Scientist: The surface this minibinder covers is mostly strands and loops, on sarcosine oxidase subunit gamma from Methylovirgula sp. 4M-Z18.

The target sequence is: MTRSAAATCWSRSAHPTSSIQKELCCVSEMVKERSALALELRPGTFGKAAAEPGLIAVEITGVSLASVLAFKGREPDVAALVREKLGLDLPQAGKFVTDGAVSISWTGPGQWLVAIADMPAGRIEGHLGFLSGVAALSEQSDARGMVQLSGPRVRDVLAKGVMLDLHPRAFQTGDVAQTPIGGIGVQIAQIDDAPTYEISFARSFAGSIVHWLAESASEFGYRVDPARG

The 79-residue starting binder, our first template, is: GHHHGRYRRRYRRWNRRDRLDYMIQMMQRMEELLRMIMKLVKDSKNNKESPEEVREQIEDILEAMRDRLEQILYFLEEQ

The predicted pose of the binder on its target:
């Protein structure tokens, strides 16, 4: 589904022979890089020079995603099947649950996003097929990018664009919400007390997310670590 | 009408641009529901579920879509 990353280098050079070899090499490298942020969020240190970066960003890859909507009156059936097949209780409103490999985030009344690490592309709807008849499913893996943000100034950076109140009394480890950030709709979760935030967003906004992050974090300095997944 | 329980997070004040951005997010999430309907229709052509069961399932998804449309209208009225 995400084959547009095979975009060509053909529009580049006027030199005939060398251009063809360079363009073929460029296409080969682009086919190898298929993460949502591979071209936009490259490892490095950016912004204000400092001994320690104010923010650390890392792209999370290798995660399959599906949206789940329980049919009317069927939430107890969904909960029972999820417990039986995935070993997790459905989260309460505004929460997520996880065992490290599987995460389930509440996204609205009777609605959840299921994330499964290290799952081959295209498998999650089949894997969740035990919900057939009690819930509707939507494959979301190729539609989303995902980044973890941490560092001593991470809340200061997020406060520049997040409308959600992230003060620790209002947003804590285990919390998840849908909110815009810098004009881009995201799901944001706090995954530990450091704090570390995990955000996911429509893949088409990857460039916008990186631009917002660069502008917002530059005054503190930020580091991008190699993608994990 | 429907009675919905609402979960509320504390948000800072919204300017007009923030409200438009939130509307775009809600419309993006509408796409998830459309995919669910499309899958049910596609699957119903090839399975033995009764037309009544499929219709009820689609209606549940449409109710979720209506709830999101109501949220969009709410934000438009606050402009």
């Amino acid at each position: 589904m995400t084959r547009s990353a095979a975009a060509t280098c053909w529009s580049r050079s006027a030199h005939p022979t060398s251009s063809i070899q360079k363009e073929l090499c460029c296409v080969s490298e682009m086919v190898k890089e298929r993460s949502a942020l591979a071209l936009e969020l490259r490892p490095g240190t950016f912004g204000k020079a400092a001994a320690e970066p104010g923010l650390i960003a890392v792209e999370i890859t290798g995660v399959s995603l599906a949206s789940v909507l329980a049919f009317k009156g069927r939430e107890p059936d969904v909960a029972a099947l999820v417990r039986e097949k995935l070993g997790l209780d459905l989260p309460q409103a505004g929460k997520f649950v996880t065992d490290g490999a599987v995460s389930i985030s509440w996204t609205g009344p009777g609605q959840w996003l299921v994330a499964i690490a290290d799952m081959p592309a295209g498998r999650i709807e089949g894997h969740l097929g035990f919900l057939s008849g009690v819930a509707a499913l939507s494959e979301q893996s190729d539609a989303r990018g995902m980044v973890q943000l941490s560092g001593p100034r991470v809340r200061d950076v997020l406060a520049k664009g997040v409308m959600l109140d992230l003060h620790p009394r209002a947003f804590q480890t285990g919390d998840v919400a849908q909110t815009p950030i810098g004009g881009i709709g995201v799901q944001i979760a706090q995954i530990d007390d450091a704090p570390t935030y995990e955000i996911s967003f429509a893949r088409s906004f990857a460039g916008s997310i990186v631009h917002w992050l660069a502008e917002s974090a530059s005054e503190f300095g930020y580091r991008v670590d190699p993608a994990r997944g | 009408g429907h009675h919905h329980g609402r979960y509320r997070r504390r948000y800072r004040r919204w300017n007009r641009r923030d409200r438009l951005d939130y509307m775009i997010q809600m419309m993006q999430r509408m796409e998830e529901l459309l995919r669910m309907i499309m899958k049910l229709v596609k699957d119903s052509k090839n399975n033995k579920e009764s037309p009544e069961e499929v219709r009820e399932q689609i209606e549940d998804i449409l109710e979720a879509m209506r709830d999101r449309l109501e949220q969009i209208l709410y934000f438009l009225e606050e402009q």

Colleague: Every structure and binding effect we discuss is inferred by computation, not observed. Each mutant is compared with the template and replaces it only if predicted binding is stronger.

Scientist: What does W14Y+D18M+D21Y+M36L do?

Colleague: Binder W14, in the opening loop, touches target M163, as does D18 on helix 1. Binder D21 meets target G183, and M36 lies across target strands S67–L69 and A136–S138. Predicted binding is much weaker. No reliable pose emerges, so contacts cannot explain why.

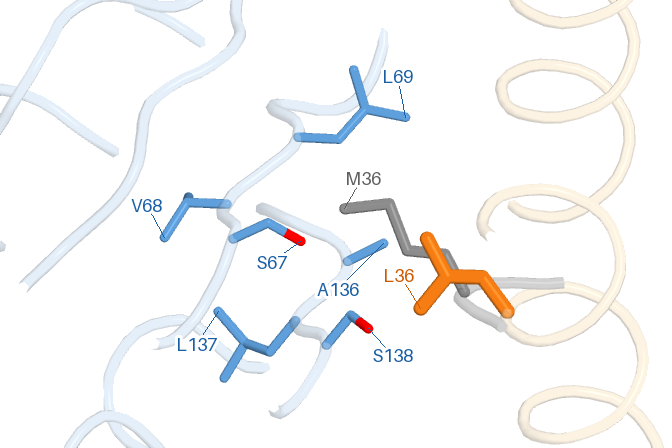
M36L beside target S67–L69 and A136–S138, with the old side chain gray, the new orange and target residues blue. In every panel, a dashed line is a polar contact in that particular model; some don't hold up in repeat predictions, and the text doesn't count them.

Scientist: And Y11W+Q28H+E32D+L40M?

Colleague: Binder Y11 hydrogen-bonds to target Q178's backbone, E32 forms a salt bridge with target R144, and Q28 and L40 touch target F205 and F71, respectively. The predicted effect is negative. Both bonds disappear; aspartate may be too short to reach target R144.

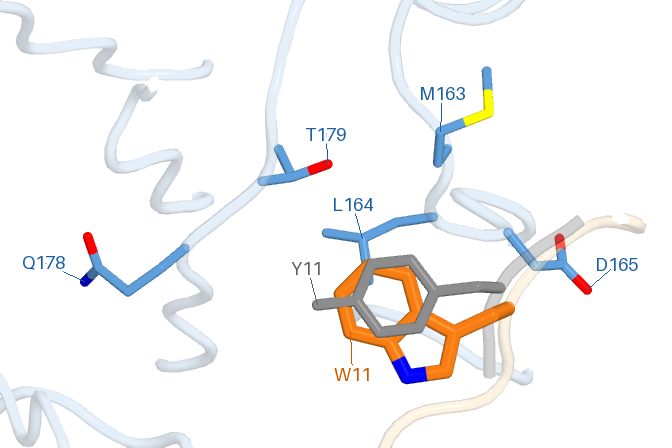
Y11W beside target M163, L164 and Q178.

Scientist: What about Y11V+M36F?

Colleague: Binder Y11 rests on target M163 and L164, and binder M36 on the strands. Predicted binding is far weaker. Valine makes no lasting contact and phenylalanine loses target V68, so poorer packing at either site could be responsible.

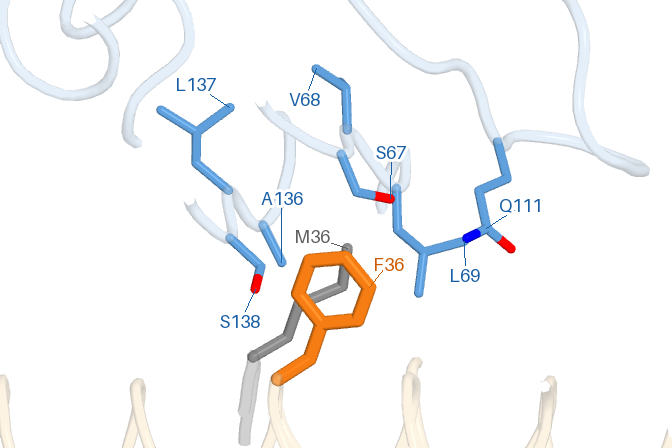
M36F beside target S67–L69 and A136–S138.

Scientist: How does R12G+E32T fare?

Colleague: Binder R12 hydrogen-bonds to the target backbone at A159, V162 and M163, while E32 engages target S67 and R144. Predicted binding is weaker. The pose shifts and both replacements make little contact, suggesting that the original side chains help position the binder.

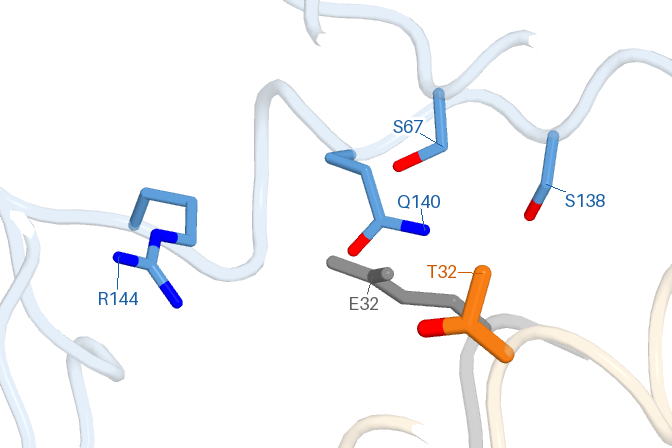
E32T beside target S67, S138, Q140 and R144.

Scientist: And Y11S+D18R+R35A+Q57V?

Colleague: Binder Y11 and D18 share target M163, R35 bonds to target E139's backbone, and Q57 touches target F71. The predicted effect is strongly negative. Without a dependable pose, the cause stays open.

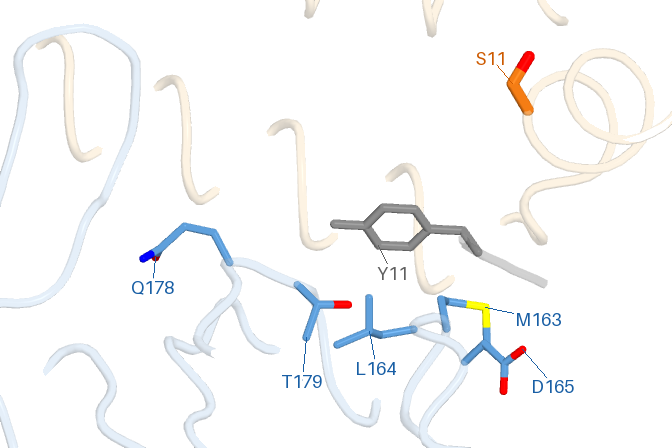
Y11S laid onto the template's pose, beside target M163, L164 and Q178.

Scientist: What happens with R35Q+D60V+I61M+E63Y?

Colleague: Binder R35 reaches target E139. On helix 2, D60 contacts target F71 and K72; I61 covers target L69, F71 and A136; and E63 grazes target K72. Predicted binding is much weaker, with placement too uncertain to interpret.

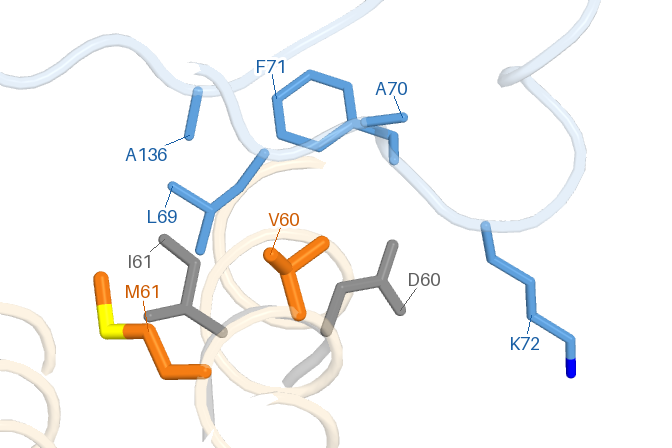
D60V+I61M beside target L69, F71, K72 and A136.

Scientist: And E32D+M36K+L40E+Q57R?

Colleague: Binder E32 pairs with target R144, M36 covers the strands, and L40 and Q57 touch target F71. This mutant's predicted binding is weaker. D32 and K36 both hydrogen-bond to target S67, but the salt bridge goes. Lysine's charge against a largely nonpolar patch may also be costly.

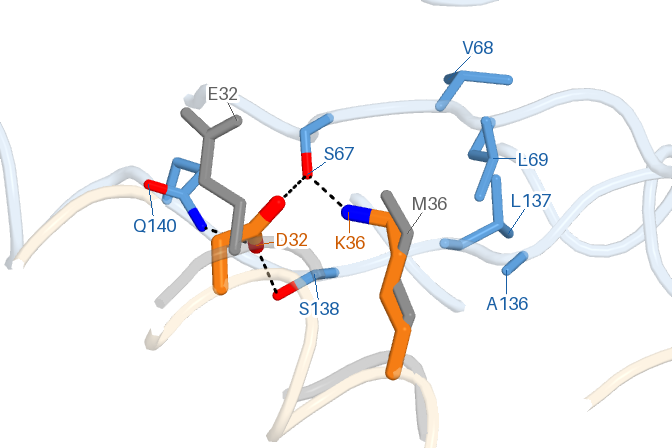
M36K+E32D beside target S67, L69, S138 and Q140.

Scientist: What about Y11F+R35Q?

Colleague: Binder Y11 and R35 bond to the target backbone at Q178 and E139. Predicted binding is essentially unchanged. Both bonds vanish while phenylalanine stays against target M163 and L164, suggesting that these hydrogen bonds are dispensable.

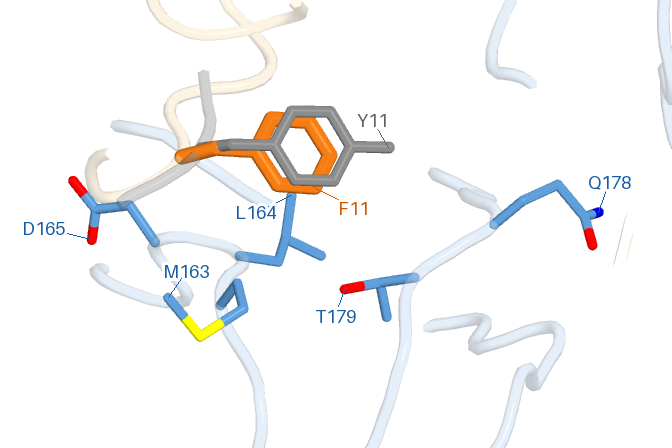
Y11F beside target M163, L164 and Q178.

Scientist: How does R12E+R29H fare?

Colleague: Binder R12 bonds to the target backbone around M163, and binder R29 to that of target T107. The predicted effect is sharply negative. No trustworthy pose shows why, though glutamate cannot donate hydrogen bonds to backbone carbonyls as arginine does.

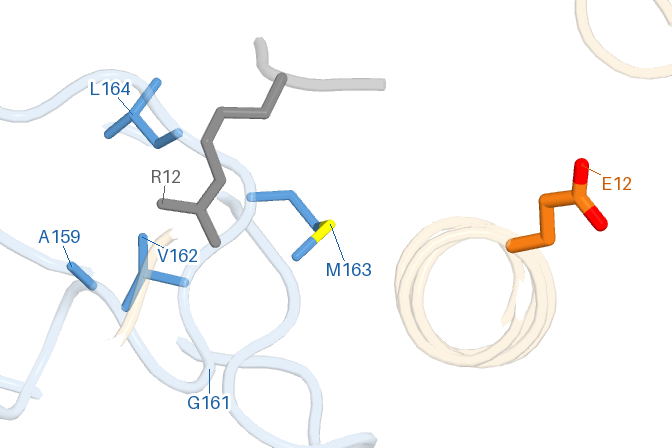
R12E laid onto the template's pose, beside target A159, V162 and M163.

Scientist: And Y7L+R9E+Y11F+Q25Y?

Colleague: Binder Y7 touches target W106, R9 pairs with target D175, and Y11 and Q25 meet target Q178. The predicted effect is roughly neutral. The pose shifts and the substituted loop residues let go, while binder Y25 and Y22 lie against target Q178, perhaps compensating. That describes only this combination.

Scientist: And D18M+K39R+D60W+I61M?

Colleague: Binder D18 touches target M163, K39 meets target E125, and D60 and I61 share target F71. Predicted binding is far weaker. The binder's position is unresolved, so no substitution can be singled out.

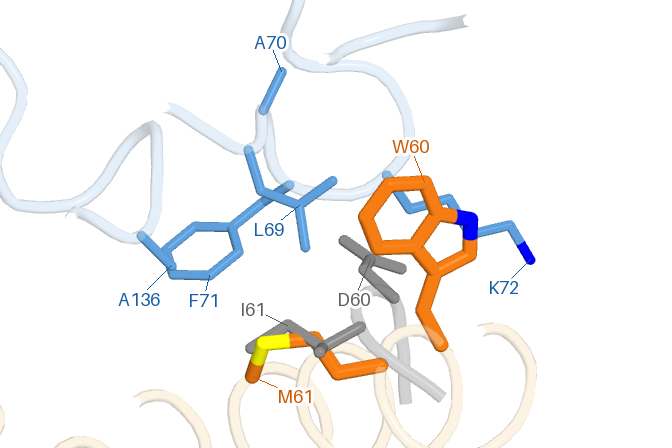
D60W+I61M beside target L69, F71, K72 and A136.

Scientist: Returning to Y7L+R9E+Y11F+Q25Y, which comes after that mutant, what becomes of the backbone bonds?

Colleague: In the template, binder Q25 bonds to target V186's backbone, and binder R9 to those of target G94, A170 and V176. Predicted binding stays about level, although these bonds all go. Binder Y25 rests on target Q178, G185 and V186, so packing may substitute for them.

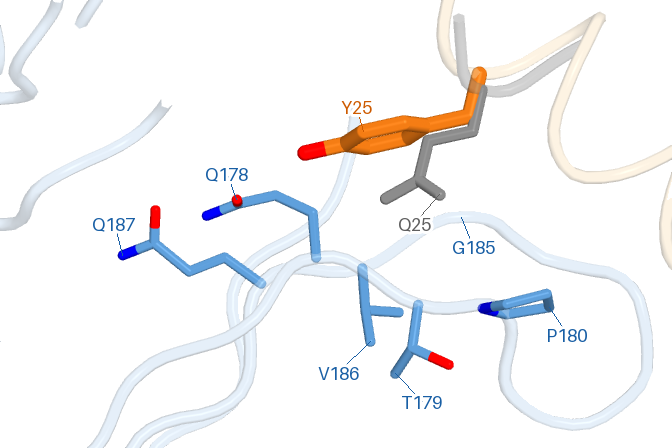
Q25Y beside target Q178, G185 and V186.

Scientist: What does R12M+Q28E+E31D+E32Y do?

Colleague: Binder R12 grips the target backbone, Q28 touches target F205, E31 brushes target Q140, and E32 pairs with target R144. The predicted effect is negative. Binder Y32 bonds to target Q111, perhaps too little to replace the lost salt bridge and arginine bonds.

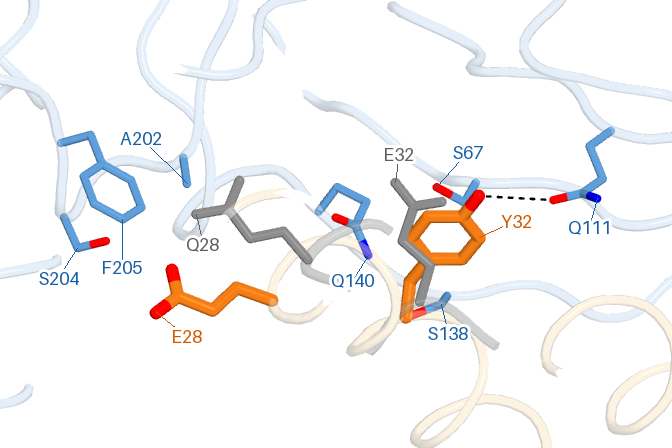
E32Y+Q28E beside target S67, Q111, Q140 and F205.

Scientist: And R10E+I61A?

Colleague: Binder R10 bonds backbone to backbone with target D165, and I61 covers target L69, F71 and A136. Predicted binding is much weaker. With no settled pose, repulsion from target D165 and lost packing are only guesses.

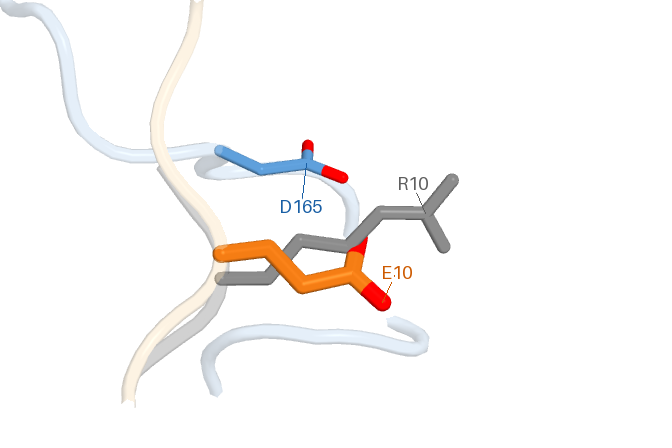
R10E beside target D165.

Scientist: What about W14F+I61V?

Colleague: Binder W14 rests on target M163 and P180, and binder I61 on that same nonpolar patch. Predicted binding is stronger, and this mutant becomes the template. F14 makes no lasting contact and V61 keeps only target L69, while binder Y22 gains target M163. These contacts do not clearly explain the gain.

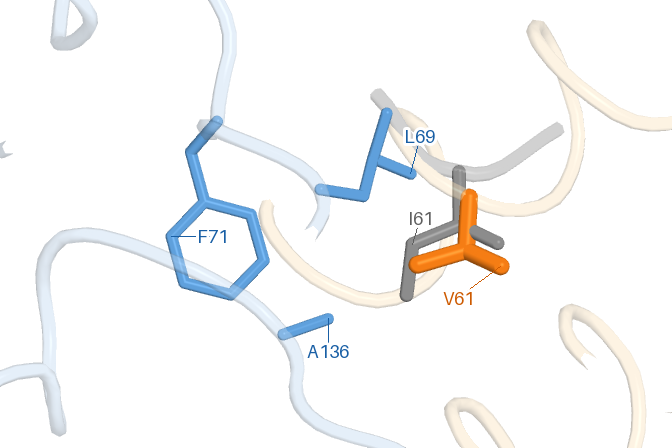
I61V beside target L69, F71 and A136.

Scientist: How does R9Y+R10K+Y22E+R29Y fare?

Colleague: Binder R9, R10 and R29 bond to target D175, D165 and T107, respectively; Y22 touches target M163 and P180. Predicted binding is weaker. K10 keeps its backbone bond, but contacts with target D175, T107 and P180 disappear, which may explain the decline.

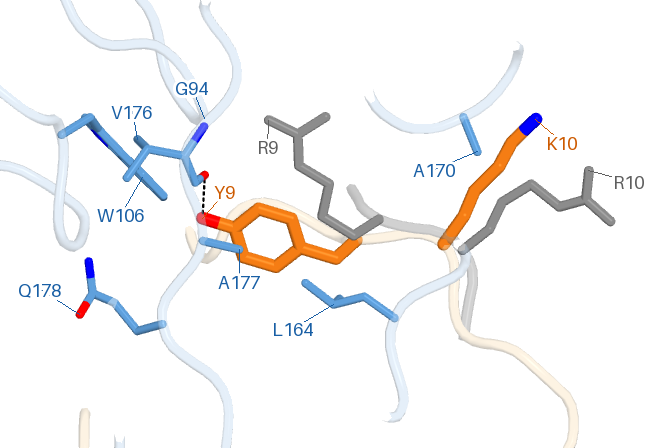
R9Y+R10K beside target L164, A170, V176 and A177.

Scientist: And R9K+R29W+R35T+V61M?

Colleague: All three binder arginines bond to the target backbone, and V61 touches target L69. The predicted effect is strongly negative, and the pose too doubtful to supply a reason.

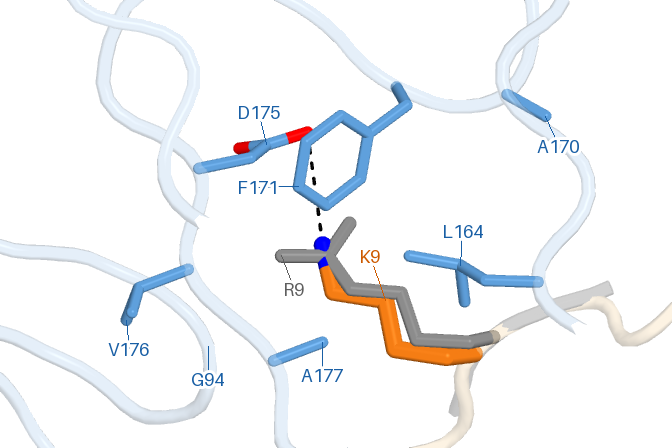
R9K beside target G94, D175 and V176.

Scientist: What happens with H3Y+D21G+Y22M+N46D?

Colleague: Binder H3 and N46 lack lasting contacts; D21 touches target P180 and G183, and Y22 meets target M163 and P180. Predicted binding is much stronger, making this the template. Y3 reaches target P109, M22 lies along target Q178–P180, G21 skims target G183–G185, and D46 stays free. Glycine may let the helix settle closer, though no substitution is isolated.

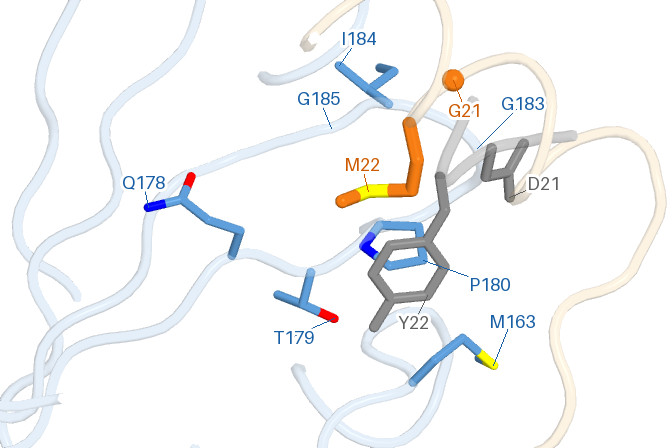
Y22M+D21G beside target Q178–P180 and G183–G185.

Scientist: And Y7A+R9N+Q28L+E32L?

Colleague: Binder Y7 touches target W106, Q28 brushes target F205, and R9 and E32 pair with target D175 and R144. Predicted binding is far weaker. A7 and N9 disengage and L32 only packs, so the lost loop contacts and salt bridges plausibly contribute.

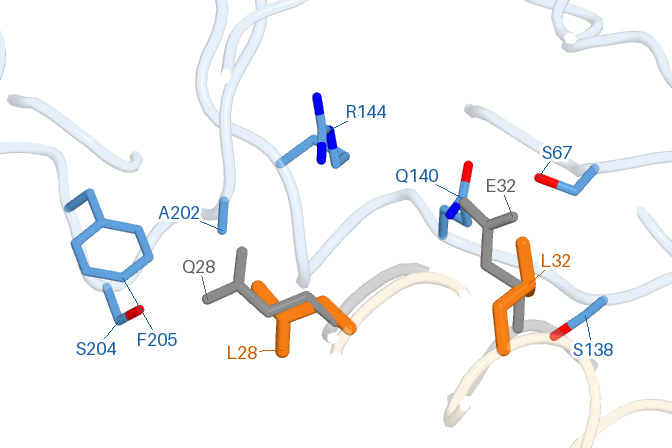
E32L+Q28L beside target S67, Q140, R144 and F205.

Scientist: Which design comes out best?

Colleague: The one carrying H3Y+W14F+D21G+Y22M+N46D+I61V, with predicted binding far stronger than at the start.

Its sequence is: GHYHGRYRRRYRRFNRRDRLGMMIQMMQRMEELLRMIMKLVKDSKDNKESPEEVREQIEDVLEAMRDRLEQILYFLEEQ

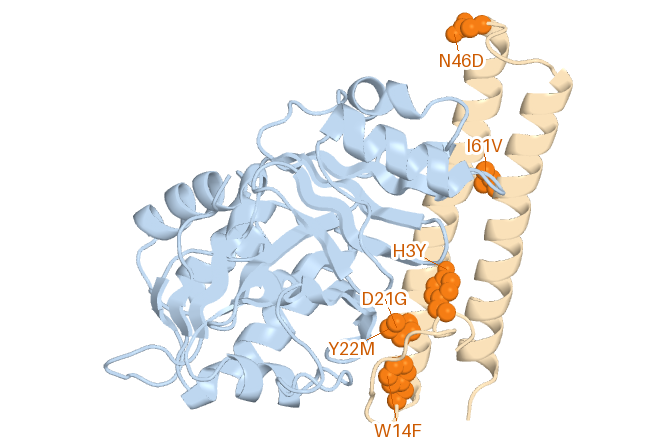
The final complex, with the target pale blue, the binder pale orange and substituted side chains as orange spheres.

Scientist: What does this target want from a binder?

Colleague: The predictions favor a binder loop with aromatics at 3, 7 and 11, R9 paired with target D175, and R12 bonding to the target backbone, although one shifted pose tolerates losing several loop contacts. On the binder's helices, they favor G21 with M22 near target P180, E32 reaching target R144, and nonpolar M36 and V61 over target L69. They disfavor replacing binder R12, E32 or M36, putting small residues at 11, or using methionine at 61, though each warning comes from combined substitutions.